Substitutions in a minibinder against a prophage protein

The starting design is an 80-residue minibinder that rests two helices against a largely helical surface of its target, a prophage protein (possibly a single domain of it). All structures and effects on binding here are computed, not measured, and may be mistaken.

Target sequence: MSPEEEKVLHQRLIQLGDMMGDGLHYERDGQWITREYKATLRALGLLKAPKRKHNPTKTLAVDERMAQRVKDVACTQCAGKLKQVRSGSLKAQCTRCKTKFTLLKTIK

Starting binder sequence: SEEEEEEEEEIAAGAITAAEMTPEQRELADYVAETIRERLKEGGPSKAKFYLKILKHYLNKYYYEKVREAYEEVKAIVYS

Co-folded model of the target and the binder:
Amino acid sequence: MSPEEEKVLHQRLIQLGDMMGDGLHYERDGQWITREYKATLRALGLLKAPKRKHNPTKTLAVDERMAQRVKDVACTQCAGKLKQVRSGSLKAQCTRCKTKFTLLKTIK
Amino acid sequence: SEEEEEEEEEIAAGAITAAEMTPEQRELADYVAETIRERLKEGGPSKAKFYLKILKHYLNKYYYEKVREAYEEVKAIVYS
Repeated sequence: MSPEEEKVLHQRLIQLGDMMGDGLHYERDGQWITREYKATLRALGLLKAPKRKHNPTKTLAVDERMAQRVKDVACTQCAGKLKQVRSGSLKAQCTRCKTKFTLLKTIK
Repeated sequence: SEEEEEEEEEIAAGAITAAEMTPEQRELADYVAETIRERLKEGGPSKAKFYLKILKHYLNKYYYEKVREAYEEVKAIVYS
């Protein structure tokens, strides 16, 4: 990226910040402002890596607890067997009636 | 609030110092710092929070005295 192109991106970033300071990104047709702001940060290399990556240890712990929970609990509608929806999920789905249940709770 | 604080730790670890910046990078950082101070005069303190976020992003990459000074100036307005 040339220095001239980089300077234009810096100017755009500041202008998008001005527009968000005016609240324009909250308007019905203003969602593009937030998207362009993030895209401009990314093009300038100013975006940080995601702070939280997928935590496979926690996912394994959840999957282990869910495996035990689906053995202990049957569907309250049809008594069918429950199966975890996907790895890391706190929800299970009845294999017969397809109703979903939350079997574990995360405190925030 | 704890999630926001975790991002601040990464800033201190990854920034390029003034000695490591090219002359072109220093000129762009000077431009950004000066432009934000001018825009703050025009827009008033209601925009200061967004200017502070922009300056923090630049400090993530360029721990440069002019940007740090602008950041502290704007921060004082936000929290005054």

Along binder helix 1, L28, Y31 and V32 cover target E6, K7, H10 and Q11, while T35 and I36 meet target I14 and R39 pairs with target D18. Helix 2 begins beside the acidic target residues D18 and D22, which binder Y51 and K47 engage. It then lays F50, I54, H57, Y58 and K61 along a more hydrophobic stretch, with Y58 hydrogen bonding to target H10. This design is the first parent, and a variant replaces the parent only if it is predicted to bind better.

Step 1, K61N, is predicted to be neutral. The shorter asparagine stays against target L46 but loses the lysine's hydrogen bond to the backbone of target L44. The binder shifts and its S46 bonds to the backbone of target G21, which may compensate.

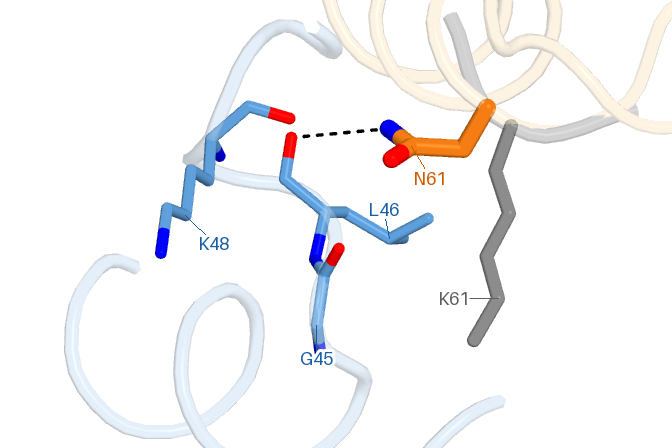
K61N near target G45, L46 and K48, with the old side chain overlaid in gray, the new one in orange and target residues in blue. Each close-up shows one of several predicted models, with close polar atoms joined by dashes; the text goes by what most predictions agree on, which may be fewer bonds.

Step 2, E7W+N60W, leaves computed binding about level. Neither original residue has a steady contact. Binder W60 now lies against target L46, L47 and K48, W7 grazes that lysine, and binder E10 forms a salt bridge with it. Covering more of this target loop brings no evident return, and the parent stays.

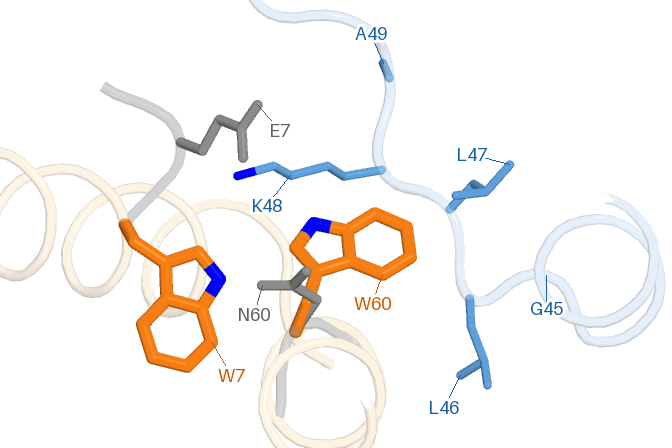
E7W+N60W, old and new overlaid, beside target L46, L47 and K48.

In step 3, E10K+I54V makes no clear difference to predicted binding. Reversing the charge at binder position 10 removes a salt bridge to target K51. V54 keeps the contact with target Y37 and also meets target L13, while binder K47 picks up target D18. A smaller branched side chain seems tolerable at 54, but neither substitution is kept.

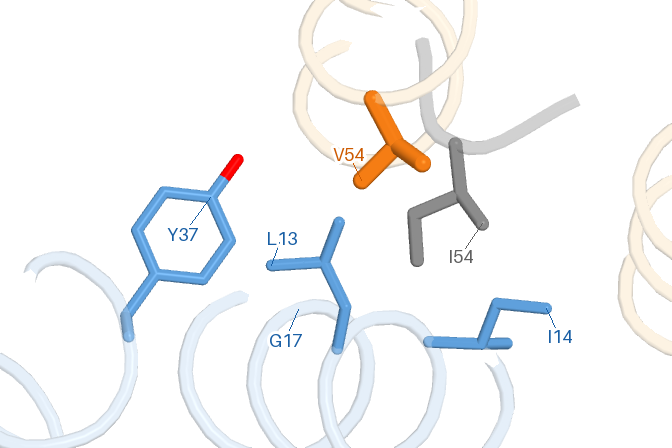
I54V among target L13, I14, G17 and Y37.

Step 4 is I11M, and the prediction is essentially unchanged. Methionine reaches from a binder loop to target K48, where isoleucine has no lasting contact. As in step 2, extra contact here earns no place in the parent.

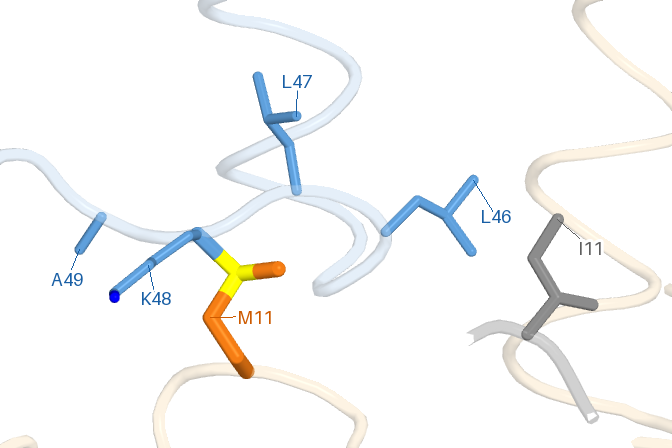
Overlay of I11M near target L46, L47, K48 and A49.

Step 5, E7N+K47R+Y58W, is computed to be neutral and is set aside. Binder position 7 stays off the target. R47 pairs with both target D18 and D22, where lysine pairs only with D22. W58 retains the hydrogen bond to target H10 but gives up target L13 and L46. Binder H57 takes up contact with target L46, and binder S46 bonds to the backbone of target G21, so gains and losses may cancel.

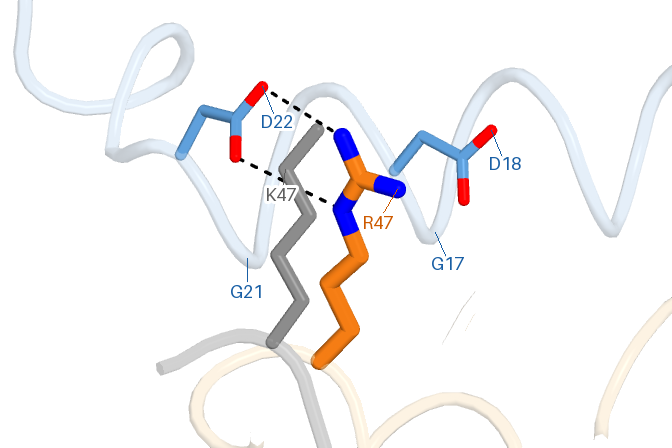
K47R alongside target D18, G21 and D22.

With E6D+R39N in step 6, computed binding holds steady and the parent stands. Binder position 6 has no steady contact in either form. N39 loses the arginine's salt bridge to target D18 and only brushes target I14. Binder K47 now pairs with that aspartate, suggesting that one basic residue can cover for the other.

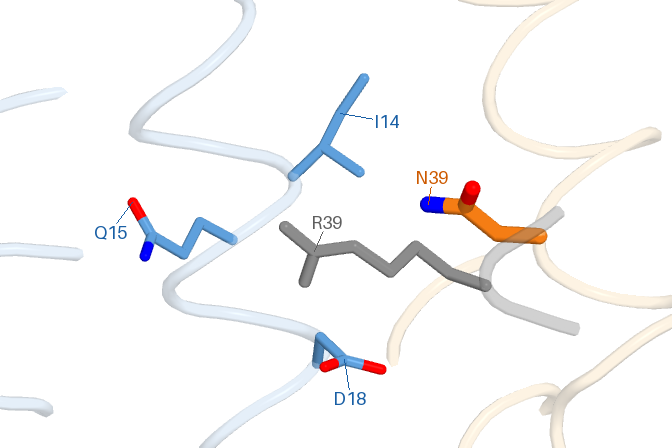
R39N near target I14, Q15 and D18.

Step 7, E10Y+Y31A+R39N, has little predicted effect and is not retained. Binder Y10 leaves target K51 and skims target K58, A31 loses the tyrosine's contacts with target K7 and Q11, and N39 releases target D18. In the shifted pose, binder K47 again takes over that salt bridge and V32 meets target I14, possibly offsetting the losses.

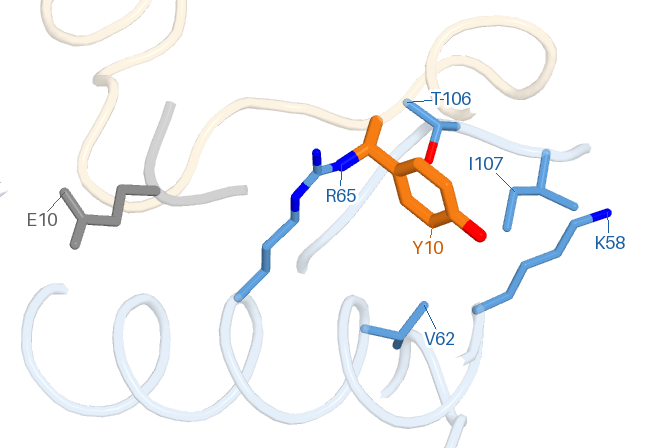
Overlay of E10Y near target K58, V62 and R65.

Step 8, L28N, is predicted to improve binding and becomes the parent. Leucine lies against target E6, K7 and H10, all polar or charged. Asparagine stays against the histidine and hydrogen bonds to it, while binder V32 gains contact with target I14. A small amide probably suits this polar patch because it offers hydrogen bonding partners that leucine lacks.

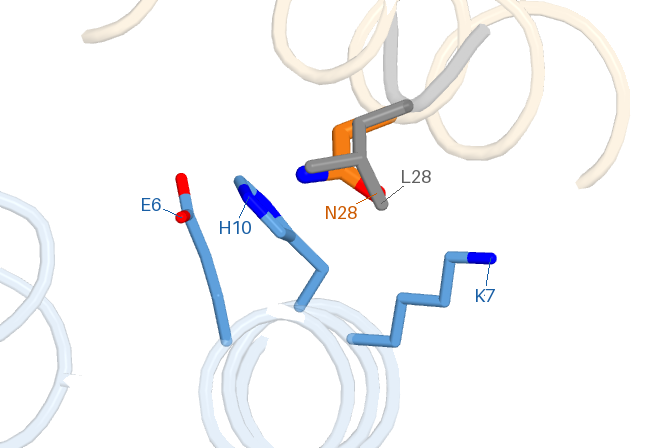
L28N facing target E6, K7 and H10.

In step 9, V32T+H57R sends computed binding down and is dropped. Binder V32 sits against target H10 and I14, whereas the more polar threonine hardly reaches them. R57 keeps the histidine's contact with target L41. The binder also moves, and its R39 loses the salt bridge to target D18. Looser packing at 32 is a plausible cause, though the substitutions are not tested separately.

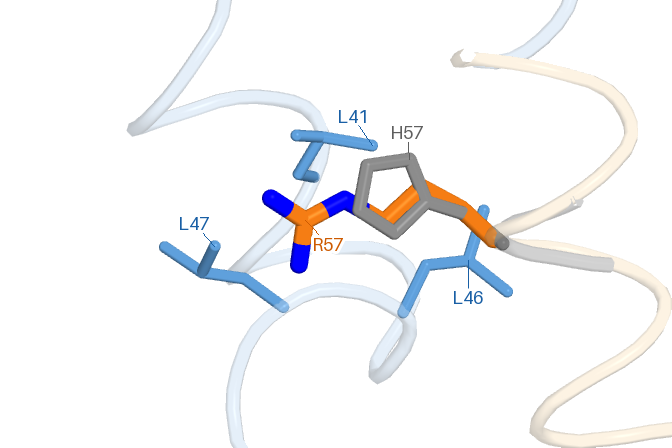
H57R, old and new overlaid, by target L41, L46 and L47.

Step 10, E42T+G43A, is predicted to be beneficial, and both substitutions carry forward. Neither position has a steady target contact before or after. Elsewhere, binder S46 settles against target G21 and binder E10 against target K48. Replacing a flexible glycine might steady the turn between the helices, but direct contacts at the substituted positions do not explain the gain.

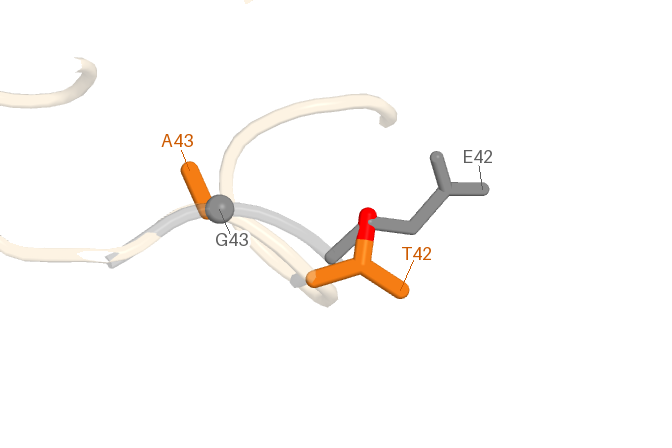
Overlay of E42T+G43A, with no target residue close enough to draw.

Step 11, E10W+E27D, neither raises nor lowers computed binding appreciably. Binder W10 trades contact with target K48 for a glancing touch on target K58, and the shorter D27 loses a salt bridge to target K7. These peripheral contacts appear dispensable, and the parent is unchanged.

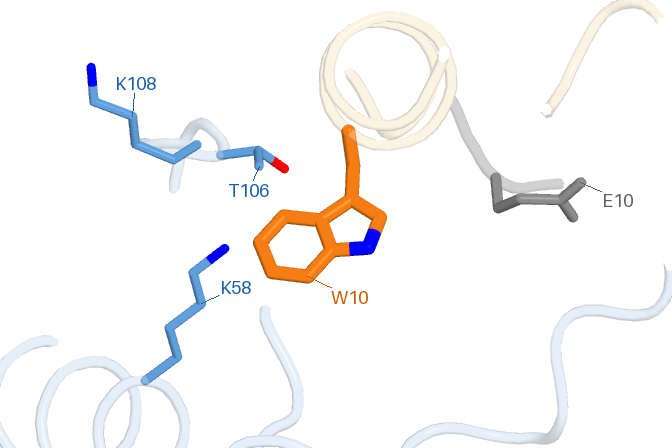
Overlay of E10W near target K58, T106 and K108.

Y31F, in step 12, is predicted to be neutral and is not kept. Either ring rests against target H10 and Q11, so the tyrosine hydroxyl seems to add little in this parent.

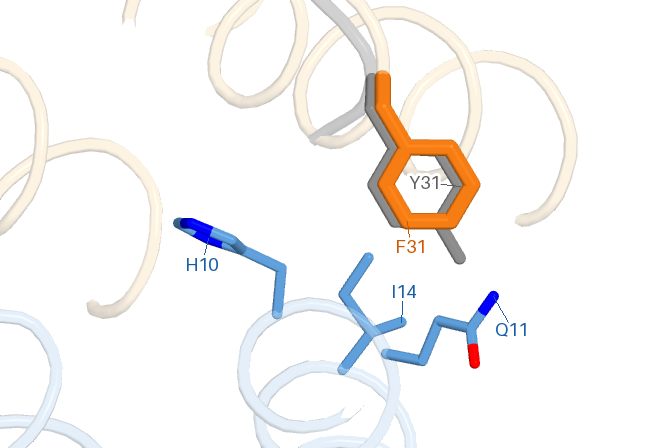
Y31F beside target H10, Q11 and I14.

Step 13, N28E+K47M+K53N, is predicted to impair binding severely and is discarded. The variant cannot be placed reliably, so only the parent's contacts offer clues. There, binder N28 hydrogen bonds to target E6 and H10, K47 pairs with target D22, and K53 just grazes target Y37. Glutamate at 28 could repel target E6, and methionine at 47 cannot form a salt bridge. Each substitution's share of the loss is unknown.

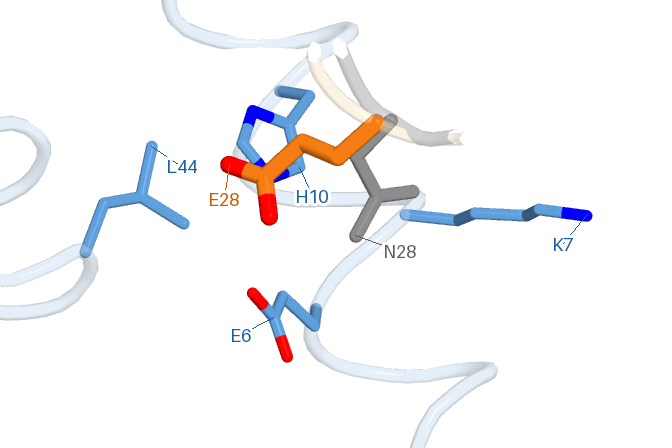
N28E laid onto the parent's pose, near target E6, K7 and H10.

At step 14, E24R+Y31F+Y64N, computed binding goes up, giving a new parent with a shifted pose. Binder E24 sits close to the like charge of target E6. Arginine forms a salt bridge there, keeps the contact with target P3 and hydrogen bonds to the backbone of target M1. F31 now lies on target K7 and Q11, and position 64 stays out of contact. Since Y31F alone is neutral, the charge reversal is the likeliest contributor, although it is not isolated.

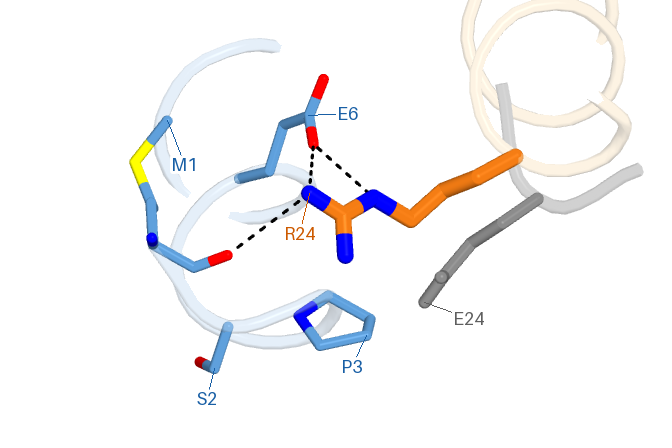
E24R, old and new overlaid, near target M1, S2, P3 and E6.

Step 15, E5W+E10M+Y58N, brings a large fall in computed binding, and the parent stays. No dependable pose emerges. In the parent, binder E5 has no steady contact, E10 touches target K48, and Y58 hydrogen bonds to target H10 while lying against target L13 and L46. Position 10 has tolerated several replacements, so suspicion falls on the loss of the ring at 58, without ruling out the other changes.

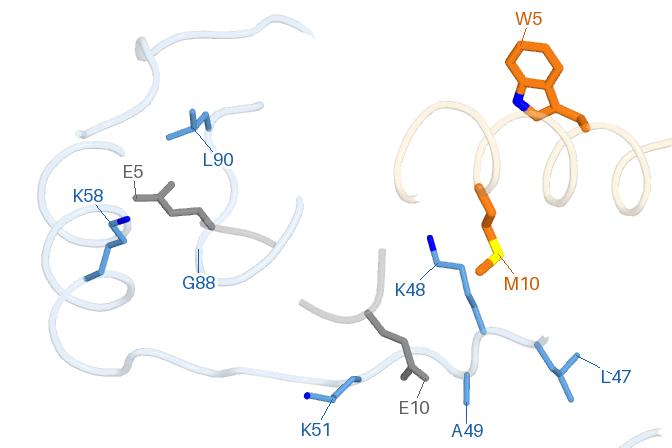
E5W+E10M laid onto the parent's pose, near target K48, K51 and K58.

Step 16, E5D+E6D+R24K, is predicted to be deleterious and is not kept. Binder positions 5 and 6 remain off the target. In a shifted pose, K24 still touches target P3 but lacks the salt bridge to target E6 and the bond to the backbone of target M1. Positive charge alone may be insufficient here, since arginine's broad guanidinium group can engage several acceptors at once.

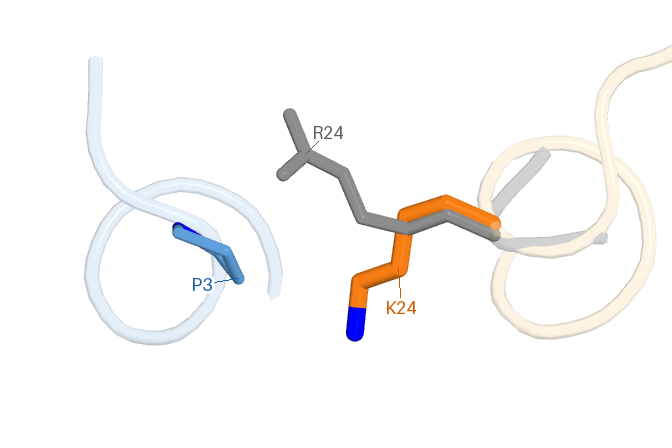
Overlay of R24K next to target P3.

In step 17, E3Q+A29N is predicted to improve binding, and the variant becomes the parent. Neither position contacts the target steadily in either form. The binder repositions, its F31 gaining target H10 and its K61 losing the hydrogen bond to the backbone of target L44. The contacts give no clear reason for the improvement.

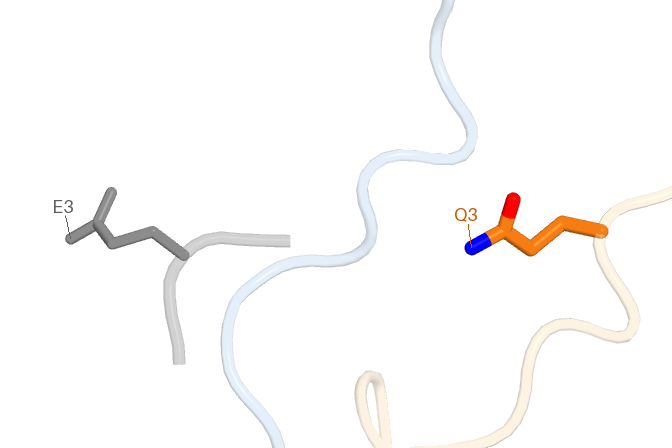
Overlay of E3Q, with no target residue near enough to show.

Step 18, N28L+F31Y, lowers computed binding, so these starting residues are not restored. Binder L28 lies against target E6, K7 and H10 but cannot make the asparagine's hydrogen bond to target E6. Y31 gains a hydrogen bond to target Q11, yet the pose moves and binder R24 loses its bonds to the backbone of target M1 and S2. Together with steps 8 and 12, this points to a preference for asparagine at 28.

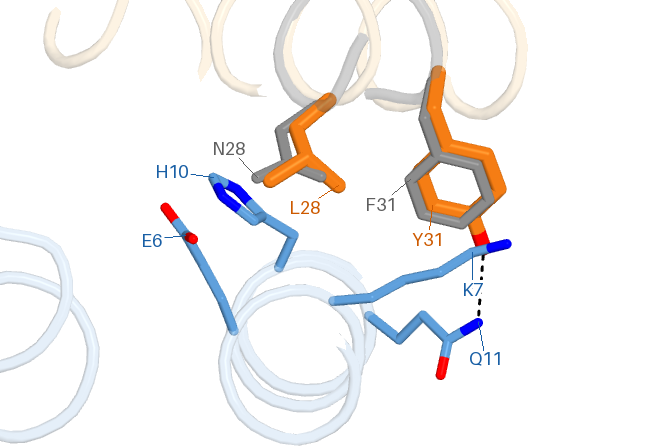
N28L+F31Y facing target E6, K7, H10 and Q11.

Step 19, E8M+A13D+R24S, is predicted to impair binding and is set aside. As the binder shifts, previously free loop positions find partners: M8 meets target A61, V62 and R65, D13 bonds to the backbone of target T102, and binder E6 touches target T106. However, S24 loses the arginine's links to target M1, S2 and E6, and binder F31 leaves target H10. The new loop contacts apparently do not repay the losses along helix 1.

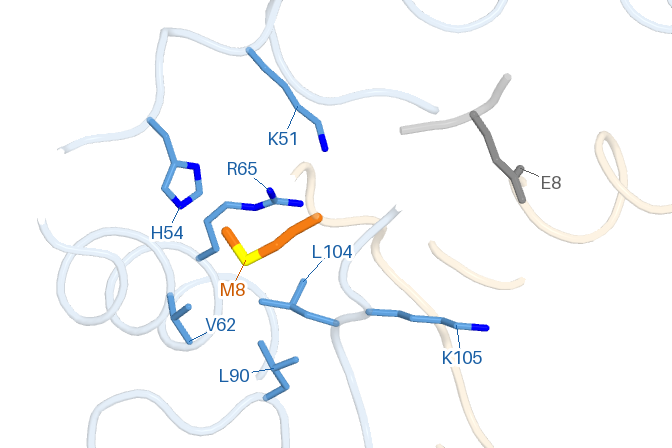
Overlay of E8M near target H54, V62 and R65.

The best design overall is the parent from step 17. It carries E3Q+E24R+L28N+A29N+Y31F+E42T+G43A+Y64N and is predicted to bind far better than the start, with a confidently modelled interface.

Final binder sequence: SEQEEEEEEEIAAGAITAAEMTPRQRENNDFVAETIRERLKTAGPSKAKFYLKILKHYLNKYYNEKVREAYEEVKAIVYS

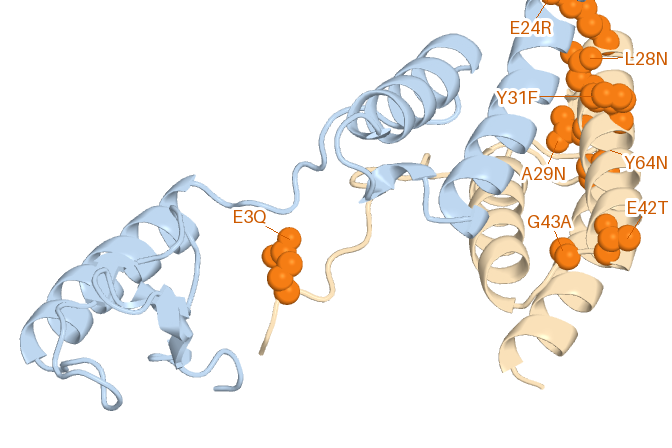
The final complex, with the target in pale blue, the binder in pale orange and side chains that differ from the start as orange spheres.

Against this target, the predictions favor a hydrophobic center flanked by polar partners. Near the target's N terminus, they favor arginine at binder position 24, reaching target E6 and the backbone of M1 and S2, and a small neutral amide at 28 beside target E6 and H10. At 31, either phenylalanine or tyrosine serves. In the center, binder V32, T35 and I36 cover target I14, F50 lies over target G17, M20 and G21, and a branched hydrophobic residue at 54 meets target L13 and Y37. Position 58 appears to need an aromatic ring that can hydrogen bond to target H10, with binder H57 and K61 covering target L41 and L46 nearby. Target D18 and D22 are matched by binder Y51 and basic residues at 39 and 47, of which 39 looks replaceable.

The predictions disfavor leucine at binder position 28. On the less direct evidence of combined substitutions, they also argue against an acid at 24 or 28, lysine or serine at 24, a polar residue at 32, and removing the charge at 47 or the ring at 58. Extra contacts from the binder's N-terminal loop bring no predicted gain in these variants, so the two helical faces deserve the most attention.